Binder design against the Vi polysaccharide biosynthesis protein TviA

The target was TviA from Enterobacteriaceae: MNLGNVSFAEPKCWPENDIYFQAGVSFLQERLNADGNRREYSFLHLNGYTFRHFLSDFPPDKDGSIVIISSPRFLPLAHFWMANHHNVIAVFDSKTNIETLVKMLKKRPSKKRYNTVNKHAPKITDRDITILRHYLNTGNMDYIQRRYSRSYSTVQQWKKIIASKLSIRKLELLFLQS

The starting design was a 76-residue minibinder: SEAERLAEEALEFIKKNFKKKLKKGGNFNLSELIKKSRKKYNKFLKDISKYSKKDQKKAFKKFQKGFKKFLKELKQ

In silico complex, binder last:
């Protein structure tokens, strides 16, 4: 079983069953193509409906440049993946104006990345990802306590820190995302 | 059927909203575009829930076919 096998719809966007995102990306791609720029991007939509898949498997795309469009809450998670995957060339807030998106995607990117990062934004760590994966699969922190040899109160504090990074009151509220 | 008529109505509203935003030359964002379309789609789903499962399936098919055709037209 391969949980990292992600299928892209036409235009290249994921999830493929998110028809509204697909329509928006279609418009964006047409604007990008209108001036002779023939860059072909794969657009990934990160929000409350998709973030668990991002945690389980990073969508593989070996042949192209990936642009993540993220709701504000999940921007820190999107930036974690950009930092860890060279083919993720940009992360944009879904509230970014289309004209701005077109402008930035038409520019030749620096070798490092498009600069869309709020540099004061909280940073998701590898440990945070491990905790999120486990907690969302099991509803408890028992494995995390054992793996890192820490007290219940310490791992509960780690939950609070991650919740803060994702701009939610408590981590349990991620189970209510829909 | 009435469910199919509601599907066509919802589809036309969503297409019109997309075309209106497109004429604005990109002075909108993806979240705004998606949210309004999703709201209308959710209302459509609620409106057809009172009809038979057969009629609901026909309405879904009509909407999906029309929206797929619309996406192809956007590529032109």
């Amino acid at each position: 079983m391969n949980l990292g096998n992600v299928s892209f719809a036409e235009p290249k966007c994921w999830p493929e069953n998110d028809i509204y995102f697909q329509a928006g990306v279609s418009f964006l791609q047409e604007r990008l193509n209108a001036d002779g720029n023939r860059r072909e991007y794969s657009f990934l939509h990160l929000n409350g409906y998709t973030f668990r898949h991002f945690l389980s498997d990073f969508p593989p795309d070996k042949d192209g440049s990936i642009v993540i469009i993220s709701s504000p809450r999940f921007l820190p998670l999107a930036h974690f993946w950009m930092a860890n995957h060279h083919n993720v060339i940009a992360v944009f807030d879904s509230k970014t104006n289309i004209e701005t998106l077109v402008k930035m995607l038409k520019k030749r990117p620096s070798k490092k990345r498009y600069n869309t990062v709020n540099k004061h934004a909280p940073k998701i760590t590898d440990r945070d990802i491990t905790i999120l994966r486990h907690y969302l699969n099991t509803g408890n922190m028992d494995y995390i306590q054992r793996r890192y040899s820490r007290s219940y109160s310490t791992v509960q504090q780690w939950k609070k820190i991650i919740a803060s990074k994702l701009s939610i009151r408590k981590l349990e509220l991620l189970f209510l995302q829909s | 059927s009435e469910a199919e008529r509601l599907a066509e109505e919802a589809l036309e509203f969503i297409k019109k909203n997309f075309k209106k935003k497109l004429k604005k030359g990109g002075n909108f964002n993806l979240s705004e575009l998606i949210k309004k379309s999703r709201k209308k789609y959710n209302k459509f789903l609620k409106d057809i829930s009172k009809y038979s499962k057969k009629d609901q399936k026909k309405a879904f098919k009509k909407f999906q076919k029309g929206f797929k055709k619309f996406l192809k037209e956007l590529k032109q």

All structures and effects on binding were computed predictions, not measurements.

The first trial put leucine in place of the binder's Asn29, a loop residue resting on target Lys95, and serine in place of Leu74, which grazed target Ala23 and Glu30 from helix 3. Predicted affinity fell. The binder could not be placed reliably, so there were no contacts to explain the loss.

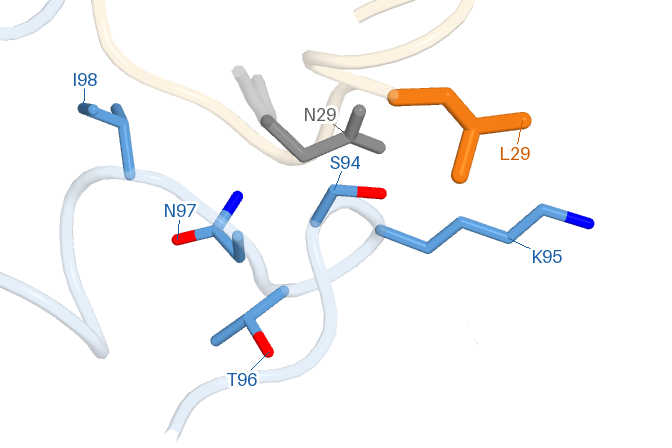
Leucine (orange) in place of binder Asn29 (gray), with target residues Ser94 to Ile98 in blue. Throughout, dashed lines are the polar contacts of just the one model drawn; only those that persist from model to model count as bonds in the text.

The second trial put leucine in place of Phe18 in helix 1 and asparagine in place of Phe67 in helix 3. Both rings had lain against target Ala23, and Phe67 also against target Ile19. The modelled interaction got weaker, with no dependable binding geometry. Stripping aromatic cover from a nonpolar patch was a plausible cause.

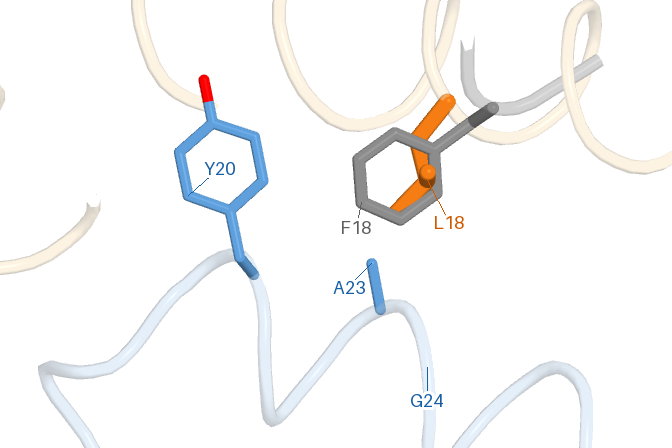
Leucine in place of binder Phe18, with target Tyr20, Ala23 and Gly24.

The third trial put threonine in place of Asn29, tryptophan in place of Leu30 and methionine in place of Ile34. Asn29 had touched target Lys95; in helix 2, Leu30 had nestled among target Gly24, Ile69 and Ile98, and Ile34 against target Tyr20 and Phe21. The design was predicted to bind more weakly. Its placement was uncertain, though tryptophan may have been too bulky for the leucine's site.

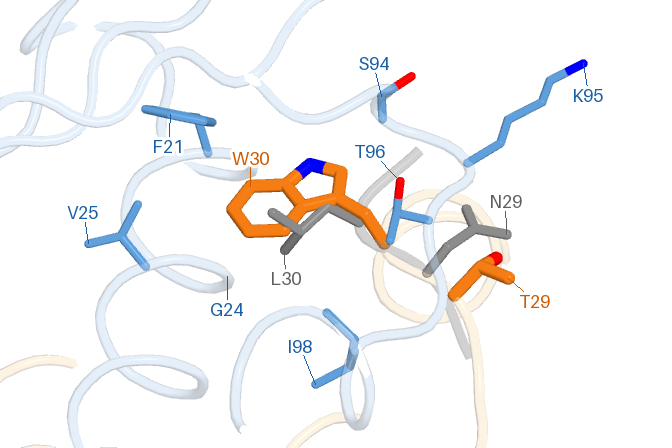
Tryptophan in place of binder Leu30 and threonine in place of Asn29, with target Phe21, Gly24, Lys95 and Ile98.

The fourth trial put methionine in place of Leu22, which leaned on target Phe27 from helix 1, and aspartate in place of Ser31, whose backbone hydrogen-bonded to that of target Ser94. The modelled interface improved, and this design became the incumbent. Methionine kept the contact with target Phe27, while aspartate hydrogen-bonded to target Ser94 and also reached Lys95. That added reach may have helped, but neither change was tested alone.

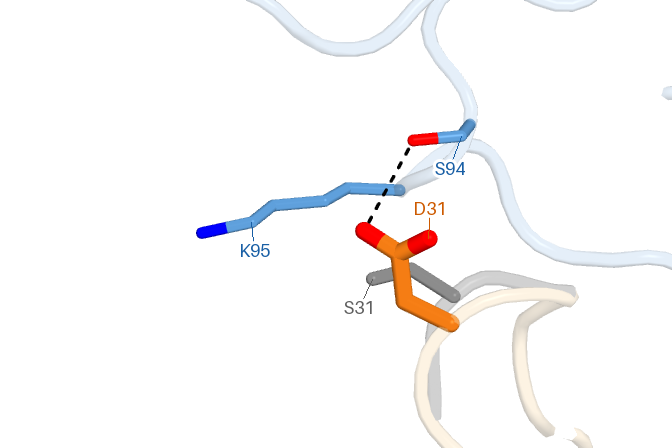
Aspartate in place of binder Ser31, with target Ser94 and Lys95.

The fifth trial put glutamate in place of Tyr41, a helix 2 residue lying against target Tyr20. Predicted affinity rose sharply, and the change was carried forward. Glutamate kept the contact and added a hydrogen bond to that tyrosine, against which binder Ile14 and Phe18 now also settled, although binder Leu74 left target Ser26. A carboxylate is a good partner for a tyrosine hydroxyl, and removing the bulky ring may have let helix 1 close in.

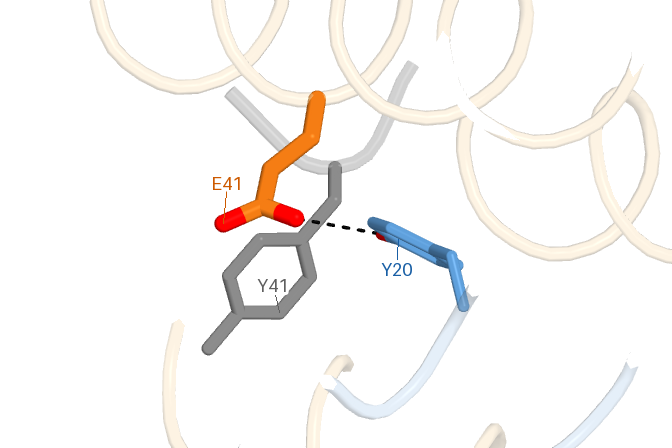
Glutamate in place of binder Tyr41, with target Tyr20.

The sixth trial put asparagine in place of Phe28, tyrosine in place of Arg38 and glutamate in place of Gln76. Phe28 had covered target Phe27 and Ile98, Arg38 had formed a salt bridge with target Asp18 and touched Tyr20, and the binder's terminal Gln76 had no lasting contact. The modelled interface deteriorated badly. Asparagine kept only the backbone hydrogen bond to target Ile98, and tyrosine replaced the salt bridge with a hydrogen bond. Lost nonpolar burial and lost charge pairing could both have contributed.

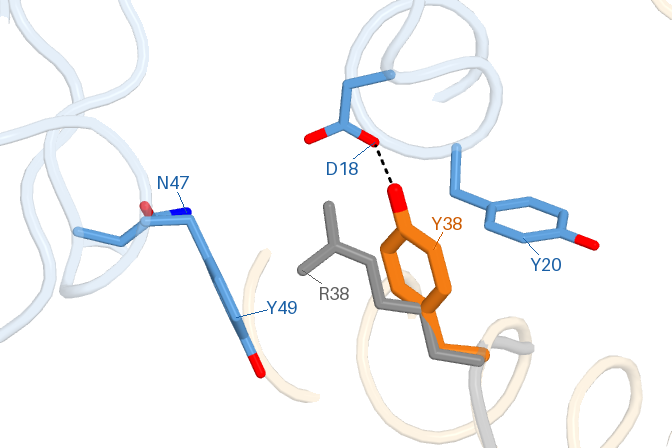
Tyrosine in place of binder Arg38, with target Asp18 and Tyr20.

The seventh trial put serine in place of Asn29, beside target Lys95, and isoleucine in place of Leu74, which sat on target Ala23. Predicted affinity was essentially unchanged, and the incumbent stayed. Both contacts survived, isoleucine also reached target Ser26, and binder Gly26 gained a backbone hydrogen bond to target Ile98, all without evident benefit.

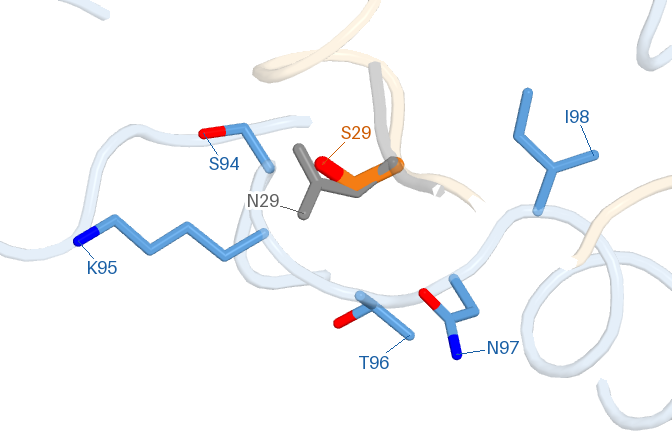
Serine in place of binder Asn29, with target Ser94 to Ile98.

The eighth trial put histidine in place of Phe18, which touched target Tyr20 and Ala23, and isoleucine in place of Leu30, which met target Gly24, Ile69 and Ile98. The modelled interaction got much weaker. Histidine found no stable partner, and isoleucine kept target Ile98 but exchanged Gly24 and Ile69 for Phe27. The more polar ring probably suited its patch poorly, and a side chain branched nearer the backbone may not have fitted the leucine's site.

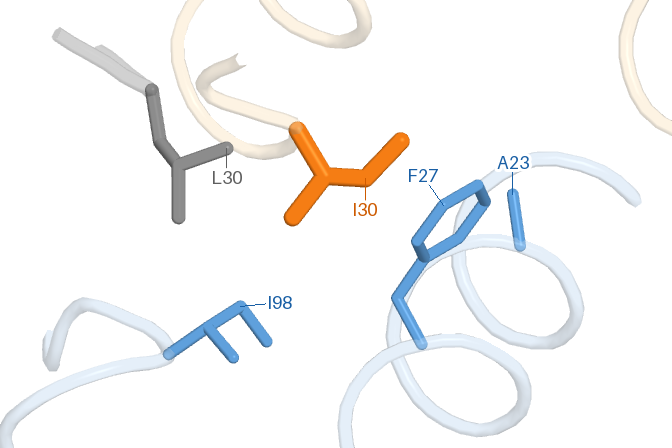
Isoleucine in place of binder Leu30, with target Ala23, Phe27 and Ile98 and the old binder laid onto the new pose.

The ninth trial put alanine in place of both Asn27, a loop residue hydrogen-bonded to target Asn97, and Leu30, in its nonpolar site. Together they were predicted to impair binding severely. Ala27 lost the hydrogen bond, Ala30 made only a backbone bond to target Ser94, and binder Phe28 came away from target Phe27. Alanine was probably too small to fill the site, though the lost Asn27 bond may also have unsettled the loop.

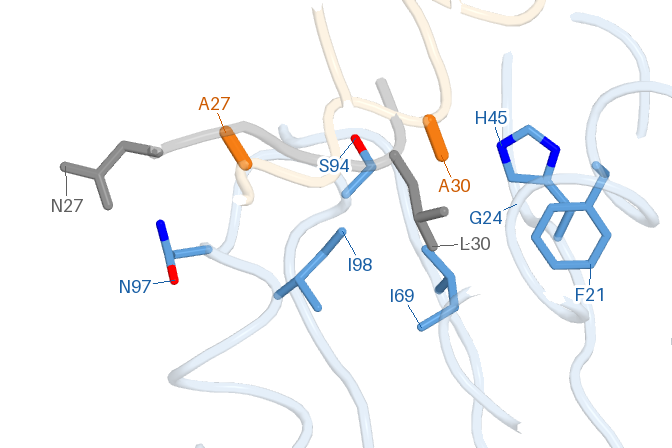
Alanine in place of binder Leu30 and Asn27, with target Gly24, Ile69, Ser94, Asn97 and Ile98.

The tenth trial put glutamine in place of Asp31, which touched target Ser94 and Lys95 and shared a backbone hydrogen bond with the former. The modelled interaction held level, and the incumbent remained. Glutamine made the same contacts, suggesting that a negative charge was unnecessary here.

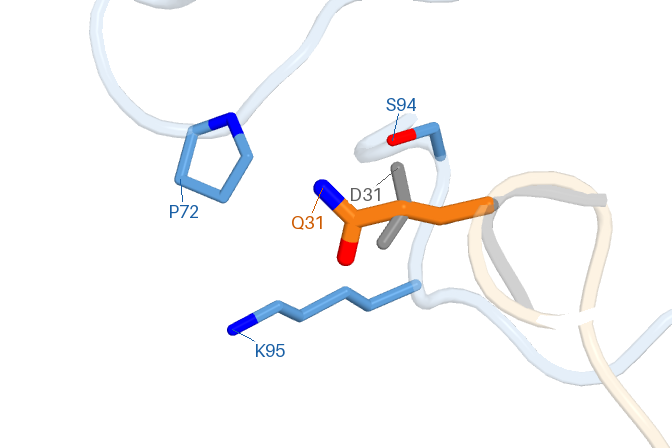
Glutamine in place of binder Asp31, with target Pro72, Ser94 and Lys95.

The eleventh trial put aspartate in place of Leu30, again among target Gly24, Ile69 and Ile98, and isoleucine in place of Leu33, which skimmed target Gly24. Predicted affinity fell. The binder shifted, leaving aspartate only brushing target Tyr49 and isoleucine without a regular partner. The cost of burying a charge in a nonpolar site was a likely reason.

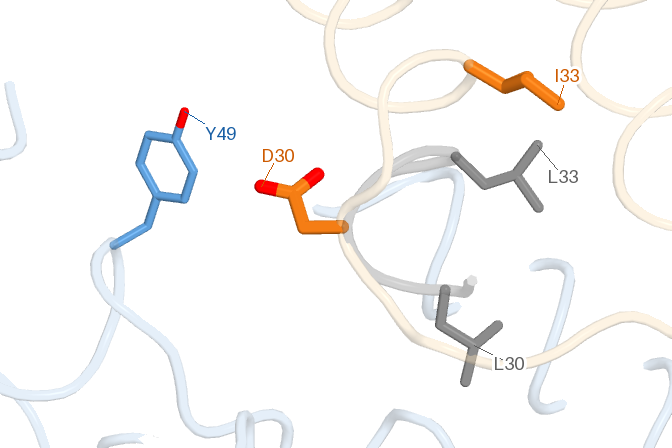
Aspartate in place of binder Leu30 and isoleucine in place of Leu33, with target Tyr49 and the old binder laid onto the new pose.

The twelfth trial put asparagine in place of Glu41, the hydrogen-bond partner of target Tyr20, and arginine in place of Gln76, which had no consistent contact. The design was predicted to bind far more weakly. Asparagine touched the tyrosine without bonding to it, the binder moved, and helix 3 lost contacts with target Ile19, Gln22 and Ala23. Since Arg76 also stayed unengaged, the shorter, neutral side chain at 41 was the likelier cause.

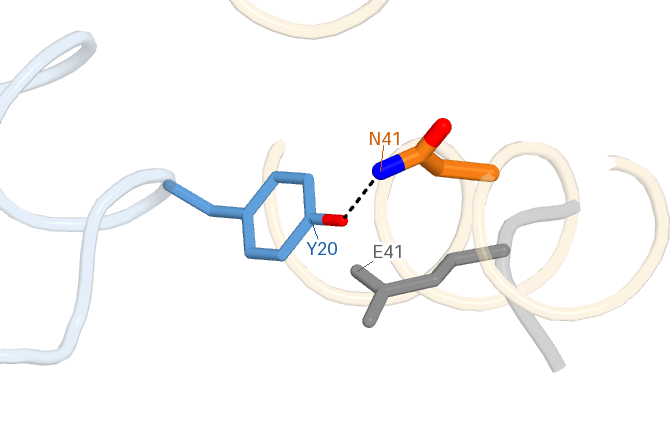
Asparagine in place of binder Glu41, with target Tyr20.

The thirteenth trial put phenylalanine in place of Ser37, which faced target Tyr20 from helix 2, and tryptophan in place of Leu71, which lay on target Gln22 and Ala23 from helix 3. Predicted affinity fell steeply. Phenylalanine touched target Tyr20 while binder Phe18 lost it, and tryptophan traded target Gln22 for Ser26. Either large ring may have crowded a closely fitting surface.

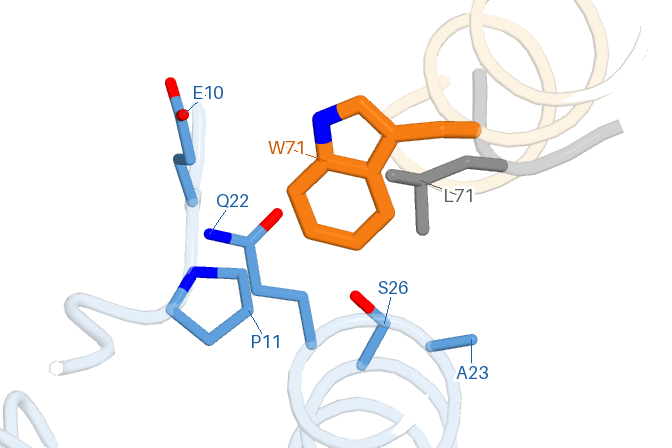
Tryptophan in place of binder Leu71, with target Gln22, Ala23 and Ser26.

The fourteenth trial put serine in place of Asn29, glycine in place of Ser37 and isoleucine in place of Leu74, where the old residues had touched target Lys95, Tyr20 and Ala23 respectively. The modelled interaction got stronger, and all three changes entered the incumbent. Serine stayed on target Lys95, glycine scarcely met Tyr20, and isoleucine spanned target Ala23, Ser26 and Phe27. Because the other two changes had been neutral together in the seventh trial, glycine appeared to make the difference in this setting, perhaps by leaving the tyrosine more room.

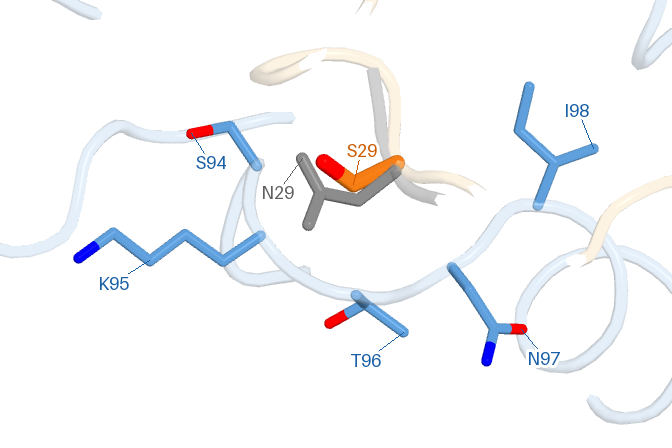
Serine in place of binder Asn29, with target Lys95 and its neighbours from Ser94 to Ile98.

The fifteenth trial put asparagine in place of Asp31, still against target Ser94 and Lys95. Predicted affinity hardly moved, so aspartate was retained. Asparagine preserved those contacts and the backbone hydrogen bond, again suggesting that charge mattered little here.

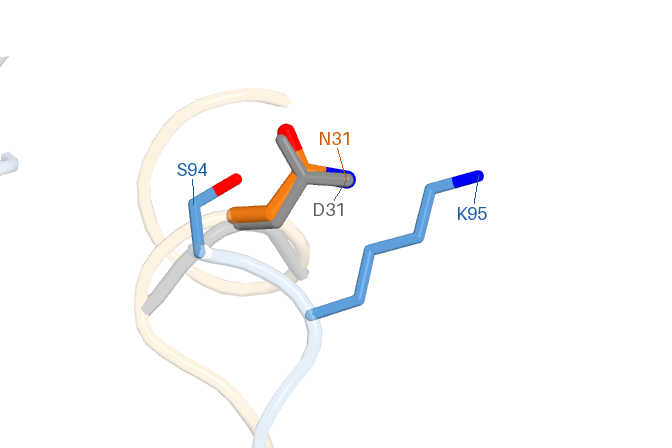
Asparagine in place of binder Asp31, with target Ser94 and Lys95.

The best design came from the fourteenth trial and carried Met22, Ser29, Asp31, Gly37, Glu41 and Ile74. Its interface was modelled with confidence, and it was predicted to bind far more tightly than the starting design: SEAERLAEEALEFIKKNFKKKMKKGGNFSLDELIKKGRKKENKFLKDISKYSKKDQKKAFKKFQKGFKKFLKEIKQ

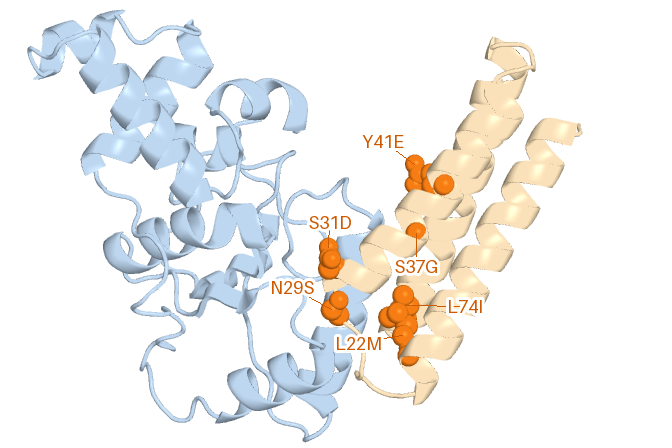
The final complex, with the target pale blue, the binder pale orange and side chains that differ from the start as orange spheres.

Overall, the predictions favored a binder that surrounded target Tyr20 with a hydrogen-bonding glutamate at 41, nonpolar side chains at 14, 18, 34 and 67, and minimal bulk at 37, while Arg38 paired with target Asp18. They favored leucine at 30 among target Gly24, Ile69 and Ile98, and nonpolar cover for target Ala23 and Phe27 from binder Phe18, Met22, Phe28, Phe67, Leu71 and Ile74. Backbone hydrogen bonds from binder positions 26, 28 and 31 held the target's Ser94 to Glu99 stretch, with aspartate, asparagine and glutamine serving about equally at 31. The changes to avoid, all judged from combined trials, were replacing Leu30, putting polar residues in place of the interface phenylalanines, giving up the bonds made by Arg38 or Glu41, and adding large rings at 37 and 71.